Designing a minibinder against a NIPSNAP family protein

A binder for this site on a NIPSNAP family containing protein from Pseudomonadota faces a mixed chemical problem. The target presents a strand with available backbone hydrogen-bonding groups, a cluster of positively charged arginines and a partly nonpolar helical surface. Covering polar groups strips them of water, a cost that new partners must repay.

Target sequence: MLLDVRTYKIKPGCMAPHLELYGRLGYPVQLKYLGEPLCFAQAETGELNSIVHVWVYDSAADREQKRGRMAQDPDWKNYLSESARAGYILEQKNSLMTPTAFAPPIPKRSI

Starting binder, 68 residues: MTLSEAEREAREDSQDFLRRFESGGLSESEKFLEFLEMFGLLGQLNDEELAIFKRIFVEVVAEHEAAQ

Co-folded model of the target and the binder:
């Protein structure tokens, strides 16, 4: 099991329009190819204007295959183009992680 | 776009990507996909342009790692 922990820094004042754009154009496509994320949250305190997504895969190969199929979808390409044009995302960090022995049960993704 | 425009844009975008993107454990091909996604380039480049962007991206990543 592989976790893809993605953190995004959003331009100040742009969180609401970013979430509107992503929720309308991006999230439905990711749901189709990746399944439901384990976590999707925005900062309440600490590093403001940040978002975390956590995606679950069976392996690195599963991640590569699923993201590769998503990359061919015109709706995903459209979201990415609109997102780049909007400029809401300033920075991104990806951390690939494996669950520890103490991890609570992680729901299986069936897509 | 012209060949020299593609090379200049690929270099500028790749350098900007490395300033804005942080990762551990991604392969070169995985990083290149993240790059195309961040810059909205997926499906926007013809085969010749894509080859230029991939070549330049690999060069810029190598230069960046060598400077550490």
């Amino acid at each position: 099991m592989l976790l893809d922990v993605r953190t995004y820094k959003i331009k100040p004042g742009c969180m609401a329009p970013h979430l509107e754009l992503y929720g309308r154009l991006g999230y439905p496509v990711q749901l189709k190819y990746l399944g439901e994320p384990l976590c999707f949250a925005q900062a309440e305190t600490g590093e403001l204007n940040s978002i975390v997504h956590v995606w679950v895969y069976d392996s690195a190969a599963d991640r590569e295959q699923k993201r590769g199929r998503m990359a061919q979808d015109p709706d995903w390409k459209n979201y990415l183009s609109e997102s780049a044009r909007a400029g809401y995302i300033l920075e991104q960090k990806n951390s690939l992680m494996t669950p520890t022995a103490f991890a609570p049960p992680i729901p299986k993704r069936s897509i | 776009m012209t060949l020299s425009e593609a090379e200049r844009e690929a270099r500028e975008d790749s350098q900007d990507f490395l300033r804005r993107f942080e990762s551990g454990g991604l392969s070169e091909s995985e990083k290149f996909l993240e790059f195309l996604e961040m810059f909205g380039l997926l499906g926007q480049l013809n085969d010749e342009e894509l080859a230029i962007f991939k070549r330049i991206f690999v060069e810029v990543v190598a230069e960046h790692e060598a400077a550490q």

All structures and outcomes described here were computed, and none was measured by experiment.

In the starting complex, the binder's first helix led into a short strand that paired with the target's strand, while its second helix and the following loop lay against the arginines and the helical surface. Each design was made from, and compared with, the best one so far, called the baseline.

1. With Phe21His, Glu34Asn and Glu37Asp applied, predicted binding was greatly reduced. In the baseline, Phe21 of the binder's strand rested on target Gln92 and Asn94. On the second helix, Glu34 formed salt bridges with target Arg6, Arg63 and Arg67, and Glu37 with Arg67. The variant could not be placed reliably. Lost charge, shorter reach and a more polar ring could each have contributed.

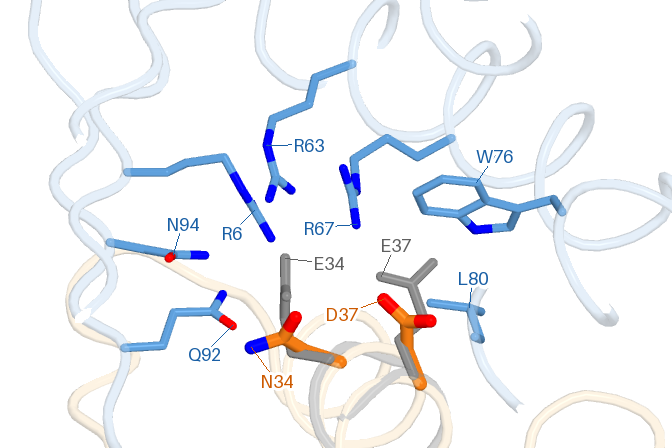
Glu37Asp and Glu34Asn are overlaid on the baseline pose near target Arg6, Arg63, Arg67 and Trp76, with old side chains gray, new ones orange and target residues blue. These views use one predicted model apiece and draw its polar contacts as dashes; the discussion ignores those that don't recur across predictions.

2. For Glu30Ser and Glu37Pro, the predicted outcome was a large loss of affinity. Binder Glu30 had paired with target Arg63, while Glu37, besides its salt bridge, had hydrogen-bonded to target Trp76 and lain against Leu80. No dependable complex emerged. Both charges were gone, and proline, which lacks a backbone amide hydrogen, may also have distorted the second helix.

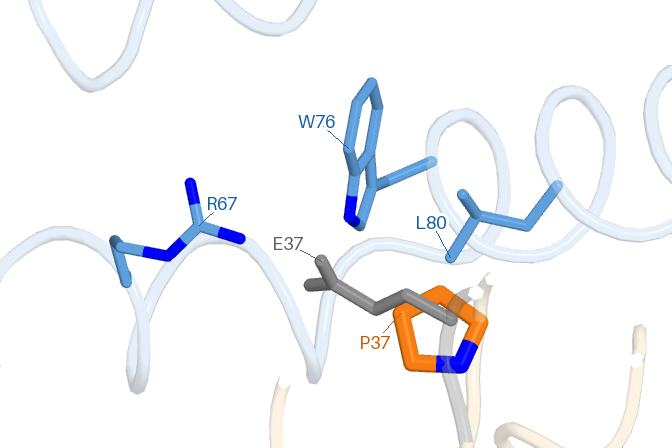
Glu37Pro is overlaid on the baseline pose beside target Arg67, Trp76 and Leu80.

3. Once the binder acquired Glu34Phe and Glu37Gln, the complex was expected to be far less stable. Binder Glu34 had hydrogen-bonded to target Gln92 and Asn94 as well as engaging the arginines, and a phenyl ring can replace neither those bonds nor the charge. Glutamine preserved the length of Glu37 but was neutral. The binding geometry was uncertain, so poorer charge pairing remained an inference.

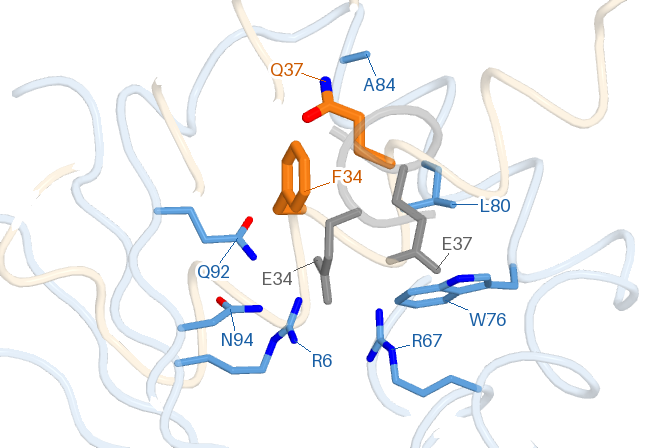
Glu34Phe and Glu37Gln are superimposed on the baseline near target Arg6, Arg67, Trp76 and Gln92.

4. What Ser23Thr and Phe39Met produced was much weaker predicted binding. Before and after, binder position 23 in the strand only grazed target Asn94, and position 39 in the second helix only grazed target Ala84. Elsewhere, binder Phe21 and Met38 gained packing against target Glu91 and Ile89, respectively, while binder Glu34 lost its hydrogen bond to target Gln92. These small shifts did not explain so large a decline.

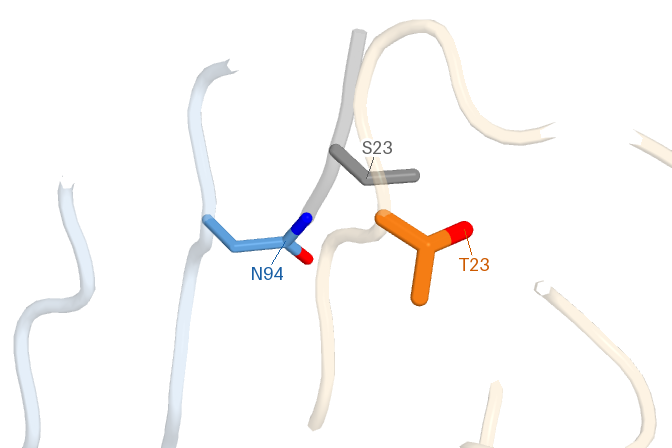
Ser23Thr is shown beside target Asn94.

5. Following Leu26His, Met38Asn and Gly40Ser, the binder was predicted to hold the target far less tightly. Its loop residue Leu26 had packed against target Leu96, whereas Met38 in the second helix and Gly40 just beyond it made only glancing contact around target Ala84. No reliable arrangement was found. The more polar side chains may have weakened packing, or losing glycine may have strained the loop.

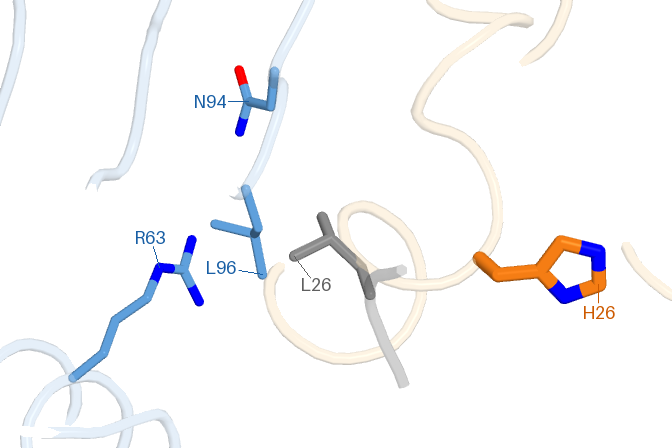
Leu26His is overlaid on the baseline pose near target Arg63, Asn94 and Leu96.

6. With Arg20Thr and Glu34Trp applied, modelled binding fell sharply. Arg20, at the end of the binder's first helix, had hydrogen-bonded to the backbone of target Ile89 and Leu90, and its own backbone had paired with that of target Gln92. The variant's position was unresolved, but threonine was probably too short to replace arginine, and tryptophan brought uncharged bulk to the arginine cluster.

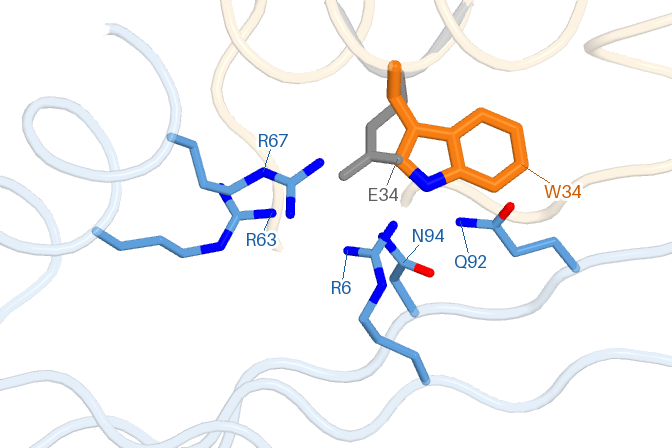
Glu34Trp is superimposed on the baseline among target Arg6, Arg63 and Arg67.

7. For Arg20Val, Phe21Leu and Glu34Tyr, the computed result was a steep drop in affinity. Valine has no side-chain donor for the target backbone, leucine lacks the flat ring that had covered target Gln92 and Asn94, and tyrosine offers the arginines no negative charge. Without a trustworthy structure, these possible causes could not be weighed.

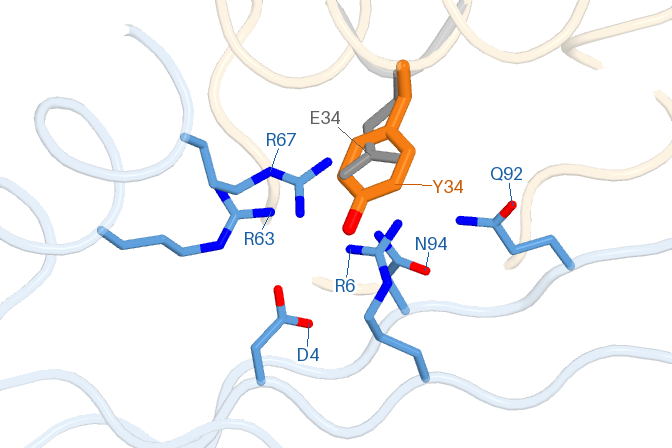
Glu34Tyr is overlaid on the baseline pose near target Asp4, Arg6, Arg63 and Arg67.

8. When the binder took on Arg20Gln and Leu33Phe, the complex was predicted to be much less stable. Leu33, on the binder's second helix, had only brushed target Arg67 and Ala71. The variant had no well-defined placement, although it kept every interface glutamate. Glutamine may have failed to reproduce the bonds of Arg20 to the target backbone, or phenylalanine may have crowded the interface.

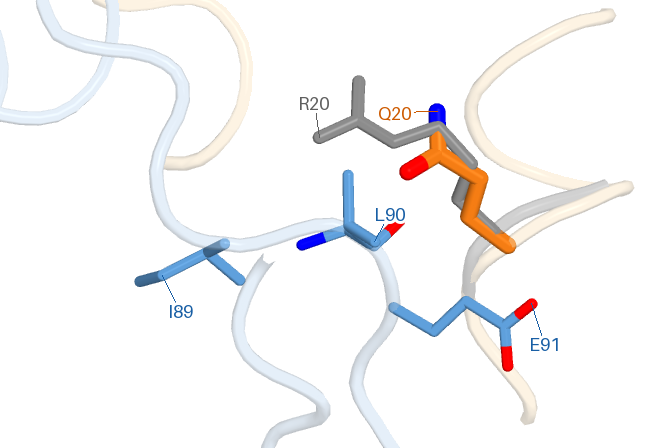
Arg20Gln is superimposed on the baseline beside target Ile89, Leu90 and Glu91.

9. What Leu33Met and Met38Arg brought was far weaker modelled binding. Both original residues had touched the target lightly, with binder Met38 near target Ala84 and Gln92, so lost contacts explained little. The new contacts could not be established, but an added positive charge close to the target's arginines was a plausible liability.

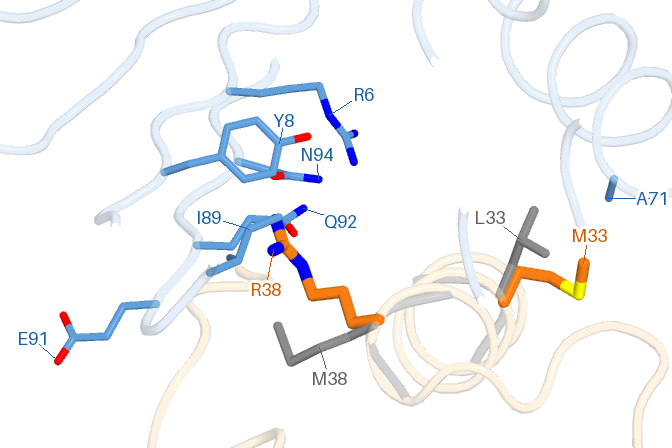
Met38Arg and Leu33Met are overlaid on the baseline pose near target Arg6, Tyr8, Ala71 and Gln92.

10. Following Phe21Ile, Leu33Glu and Gly43Thr, the binder was expected to bind much less tightly. It gave up the ring that lay on the target strand and gained a branched side chain at loop position 43, which had skimmed target Lys77. No convincing complex resulted. Any benefit from an extra carboxylate near target Arg67 was apparently insufficient.

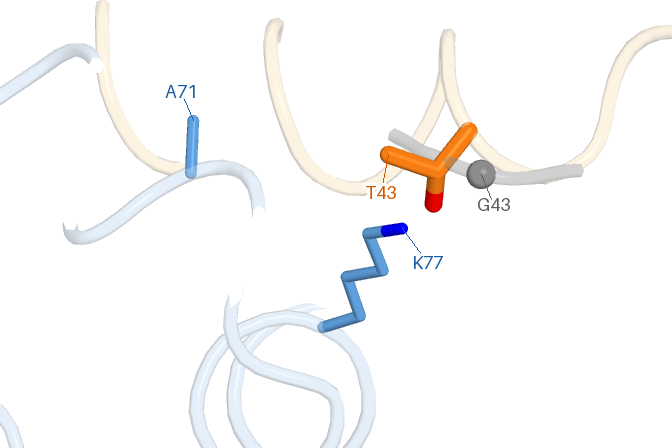
Gly43Thr is superimposed on the baseline beside target Ala71 and Lys77.

11. With Gly25Glu and Glu34Arg applied, predicted binding was severely reduced. Gly25, in the loop after the binder's strand, had scarcely reached target Leu96. At binder position 34, a positive charge replaced the partner of target Arg6, Arg63 and Arg67. Repulsion was a likely cause, although the geometry was uncertain and the loop substitution could also have mattered.

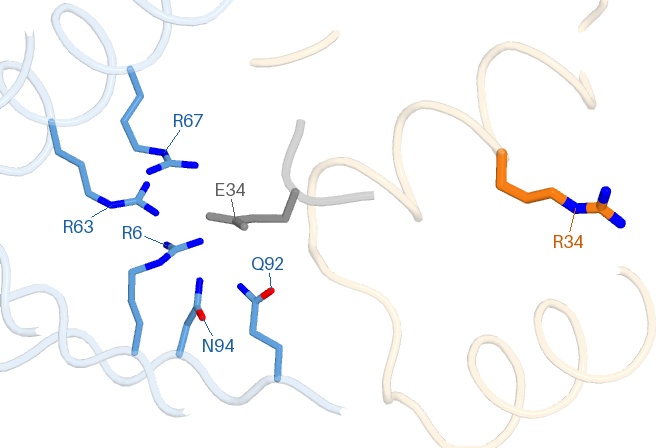
Glu34Arg is overlaid on the baseline pose among target Arg6, Arg63 and Arg67.

12. For Phe21Leu, Glu30Lys and Gly40Asn, the prediction was a large loss of affinity. Binder Gly40 had lain loosely beside target Leu80, Ser81 and Ala84, where asparagine may have fitted poorly. The design also reversed the charge facing target Arg63 and again removed the binder's Phe21 ring. It could not be positioned with confidence, and no single cause was isolated.

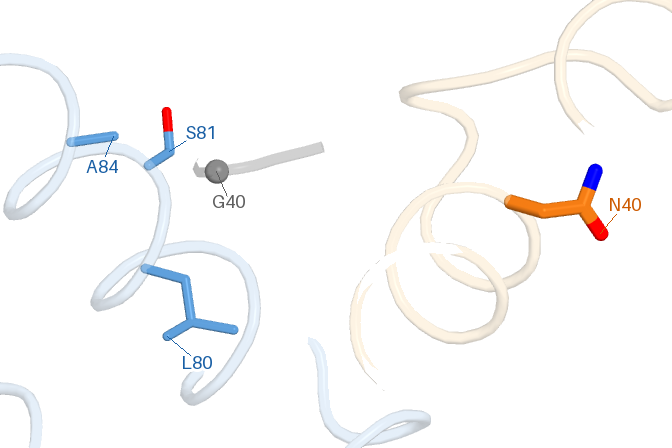
Gly40Asn is superimposed on the baseline near target Leu80, Ser81 and Ala84.

13. Once the binder acquired Glu9Lys and Lys31Leu, the complex was predicted to be more stable. Neither position, in the first and second helices respectively, made a lasting target contact before or after. Elsewhere, binder Glu22 gained a salt bridge to target Lys93 and binder Met38 settled against target Gln92, to which binder Glu34 lost its hydrogen bond. The benefit was presumably indirect, perhaps an adjustment within the binder's fold. Both substitutions were carried into the new baseline.

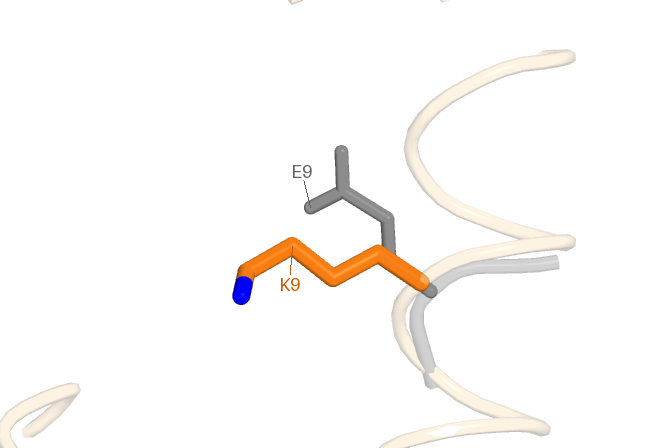
Glu9Lys is shown with no target residue close enough to be drawn.

14. What Arg20Glu and Glu34Gln produced was much weaker computed binding than in the new baseline. A carboxylate at binder position 20 cannot donate hydrogen bonds to the backbone of target Ile89 and Leu90. Glutamine at position 34 could in principle still bond to target Asn94, but cannot form salt bridges. Either defect might explain why no reliable complex was obtained.

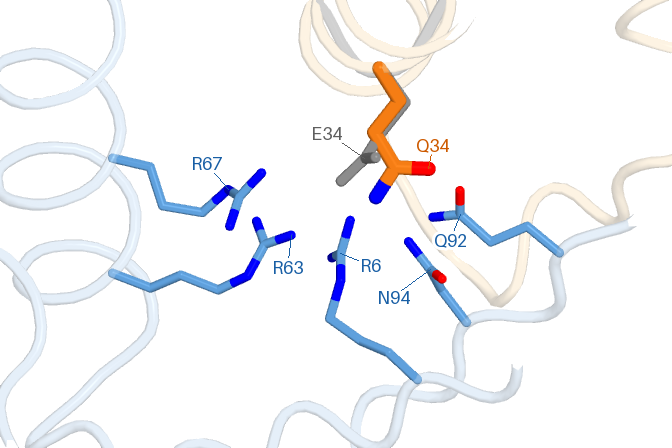
Glu34Gln is overlaid on the baseline pose near target Arg6, Arg63, Arg67 and Asn94.

15. Following Glu34Asp and Gln44Asp, the binder was predicted to bind far less tightly. Its loop position 44 had no persistent target contact in either form. Binder Asp34 kept the salt bridge to target Arg67 but lost those to Arg6 and Arg63, along with the hydrogen bond to Asn94. Aspartate is one methylene shorter than glutamate, which suggested that this position needed reach as well as charge, although an effect of Gln44Asp was not excluded.

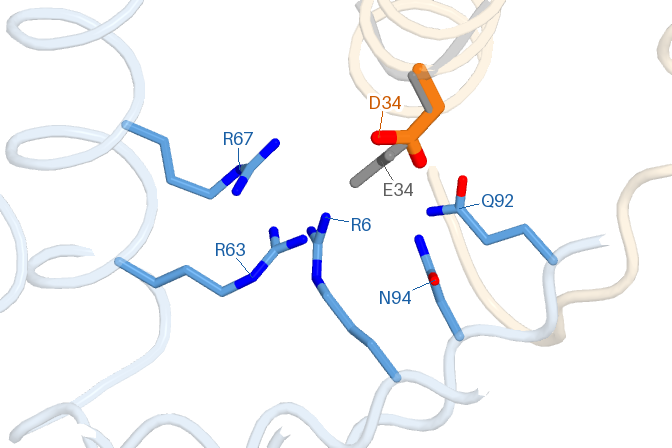
Glu34Asp is shown with target Arg6, Arg63, Arg67, Gln92 and Asn94.

16. With Arg20Lys and Glu34Gln applied, expected binding was greatly diminished. Lysine kept the positive charge at binder position 20 but lacked arginine's broad guanidinium group for bonding to the target backbone. Glutamine again withdrew a negative charge from the target's arginines. The variant's placement was doubtful, and lysine could not be judged apart from its companion.

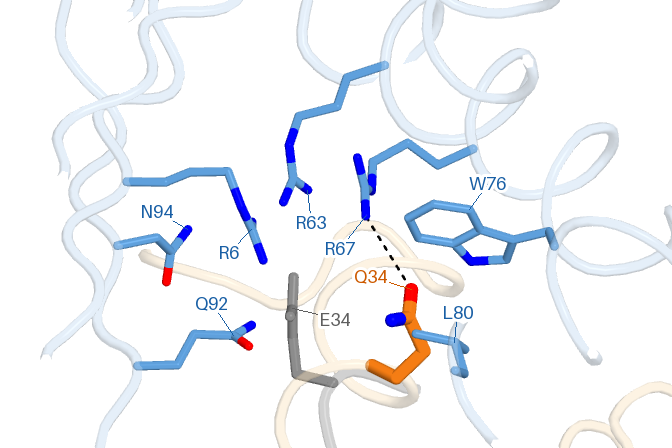
Glu34Gln is shown near target Arg6, Arg63, Arg67 and Trp76.

17. For Glu34Tyr and Leu42Pro, the modelled outcome was a major loss of affinity. Leu42, in the loop after the binder's second helix, had nestled against target Ala71, Lys77 and Leu80. Proline probably covered that surface poorly and constrained the loop, while tyrosine forfeited the salt bridges of binder Glu34. No credible arrangement was available to test either idea.

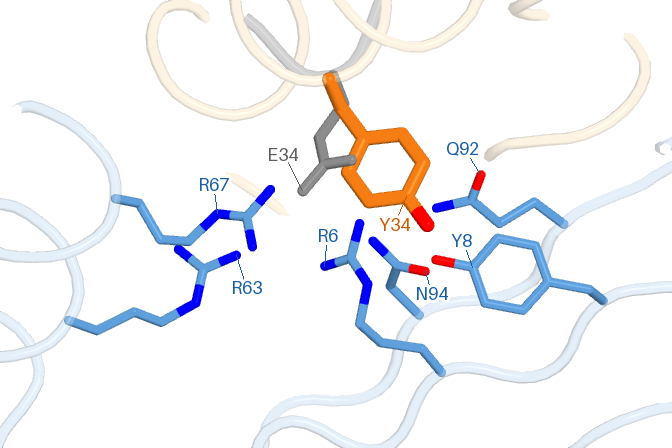
Glu34Tyr is superimposed on the baseline near target Arg6, Tyr8, Arg63 and Arg67.

18. When the binder took on Gly24Asn, Ile52Val and Glu65Lys, the complex was computed to be more stable. Gly24, just beyond the binder's strand, had made a backbone hydrogen bond with target Asn94 at the start but only brushed it in the baseline. Asn24 restored that bond and added one to the backbone of target Leu96. Positions 52 and 65, in the binder's third helix, made no steady target contact before or after. Asn24 was thus the likeliest contributor, though it was not tested alone. All three substitutions were kept.

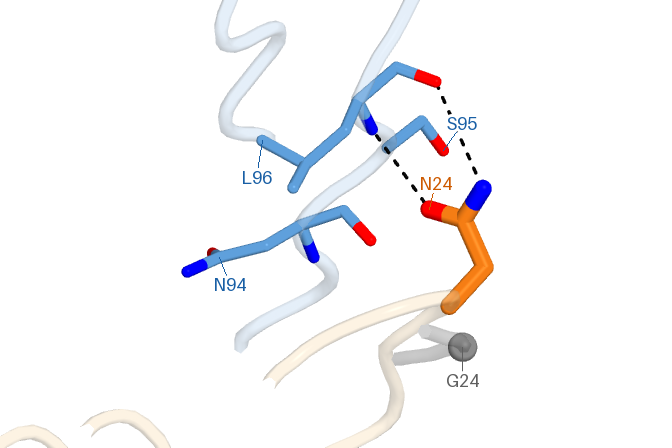
Gly24Asn is shown beside target Asn94, Ser95 and Leu96.

Design 18 was the best overall, with predicted binding far better than that of the starting binder. It carried Glu9Lys, Gly24Asn, Lys31Leu, Ile52Val and Glu65Lys, and its interface was modelled with confidence.

Final sequence: MTLSEAERKAREDSQDFLRRFESNGLSESELFLEFLEMFGLLGQLNDEELAVFKRIFVEVVAEHKAAQ

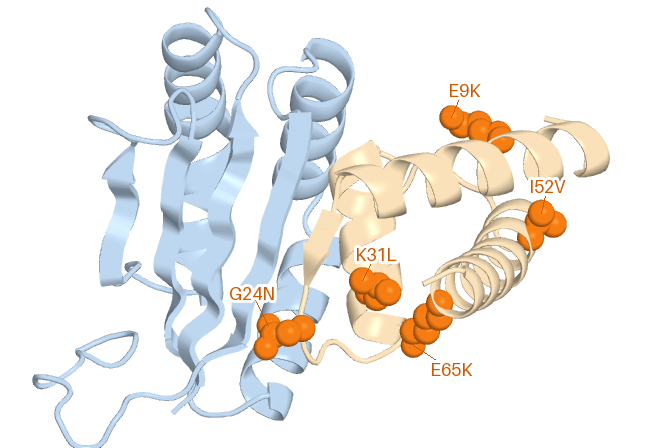
The final complex is shown with the target pale blue, the binder pale orange and the side chains that differ from the start as orange spheres.

Because substitutions always came in groups, the preferences of this target were inferred from contacts and outcomes together. Along the target strand, the predictions favored a run of hydrogen bonds to the backbone. Binder Arg20 supplied a long donor side chain for target Ile89 and Leu90, and Phe21 laid an aromatic ring over target Gln92 and Asn94. Binder Glu22 combined strand pairing with a salt bridge to target Lys93, and Asn24 extended the bonding to target Leu96.

At the arginine cluster, the predictions favored glutamates at binder positions 30, 34 and 37, on successive turns of one helix. Glu34 reached target Arg6, Arg63 and Arg67, flanked by Glu30 at target Arg63 and Glu37 at target Arg67 and Trp76. Nonpolar binder side chains completed the interface: Leu26 on target Leu96, Leu33 on target Arg67, Met38 on target Gln92, and Leu42 on target Ala71, Lys77 and Leu80.

The predictions disfavored designs that shortened, neutralized or reversed those glutamates, replaced binder Arg20 or Phe21, or put proline or polar groups at the packing positions. Even lightly touching positions were not safe to vary. The favored designs kept the central side chains and changed only the loop at the end of the strand and positions without steady target contact.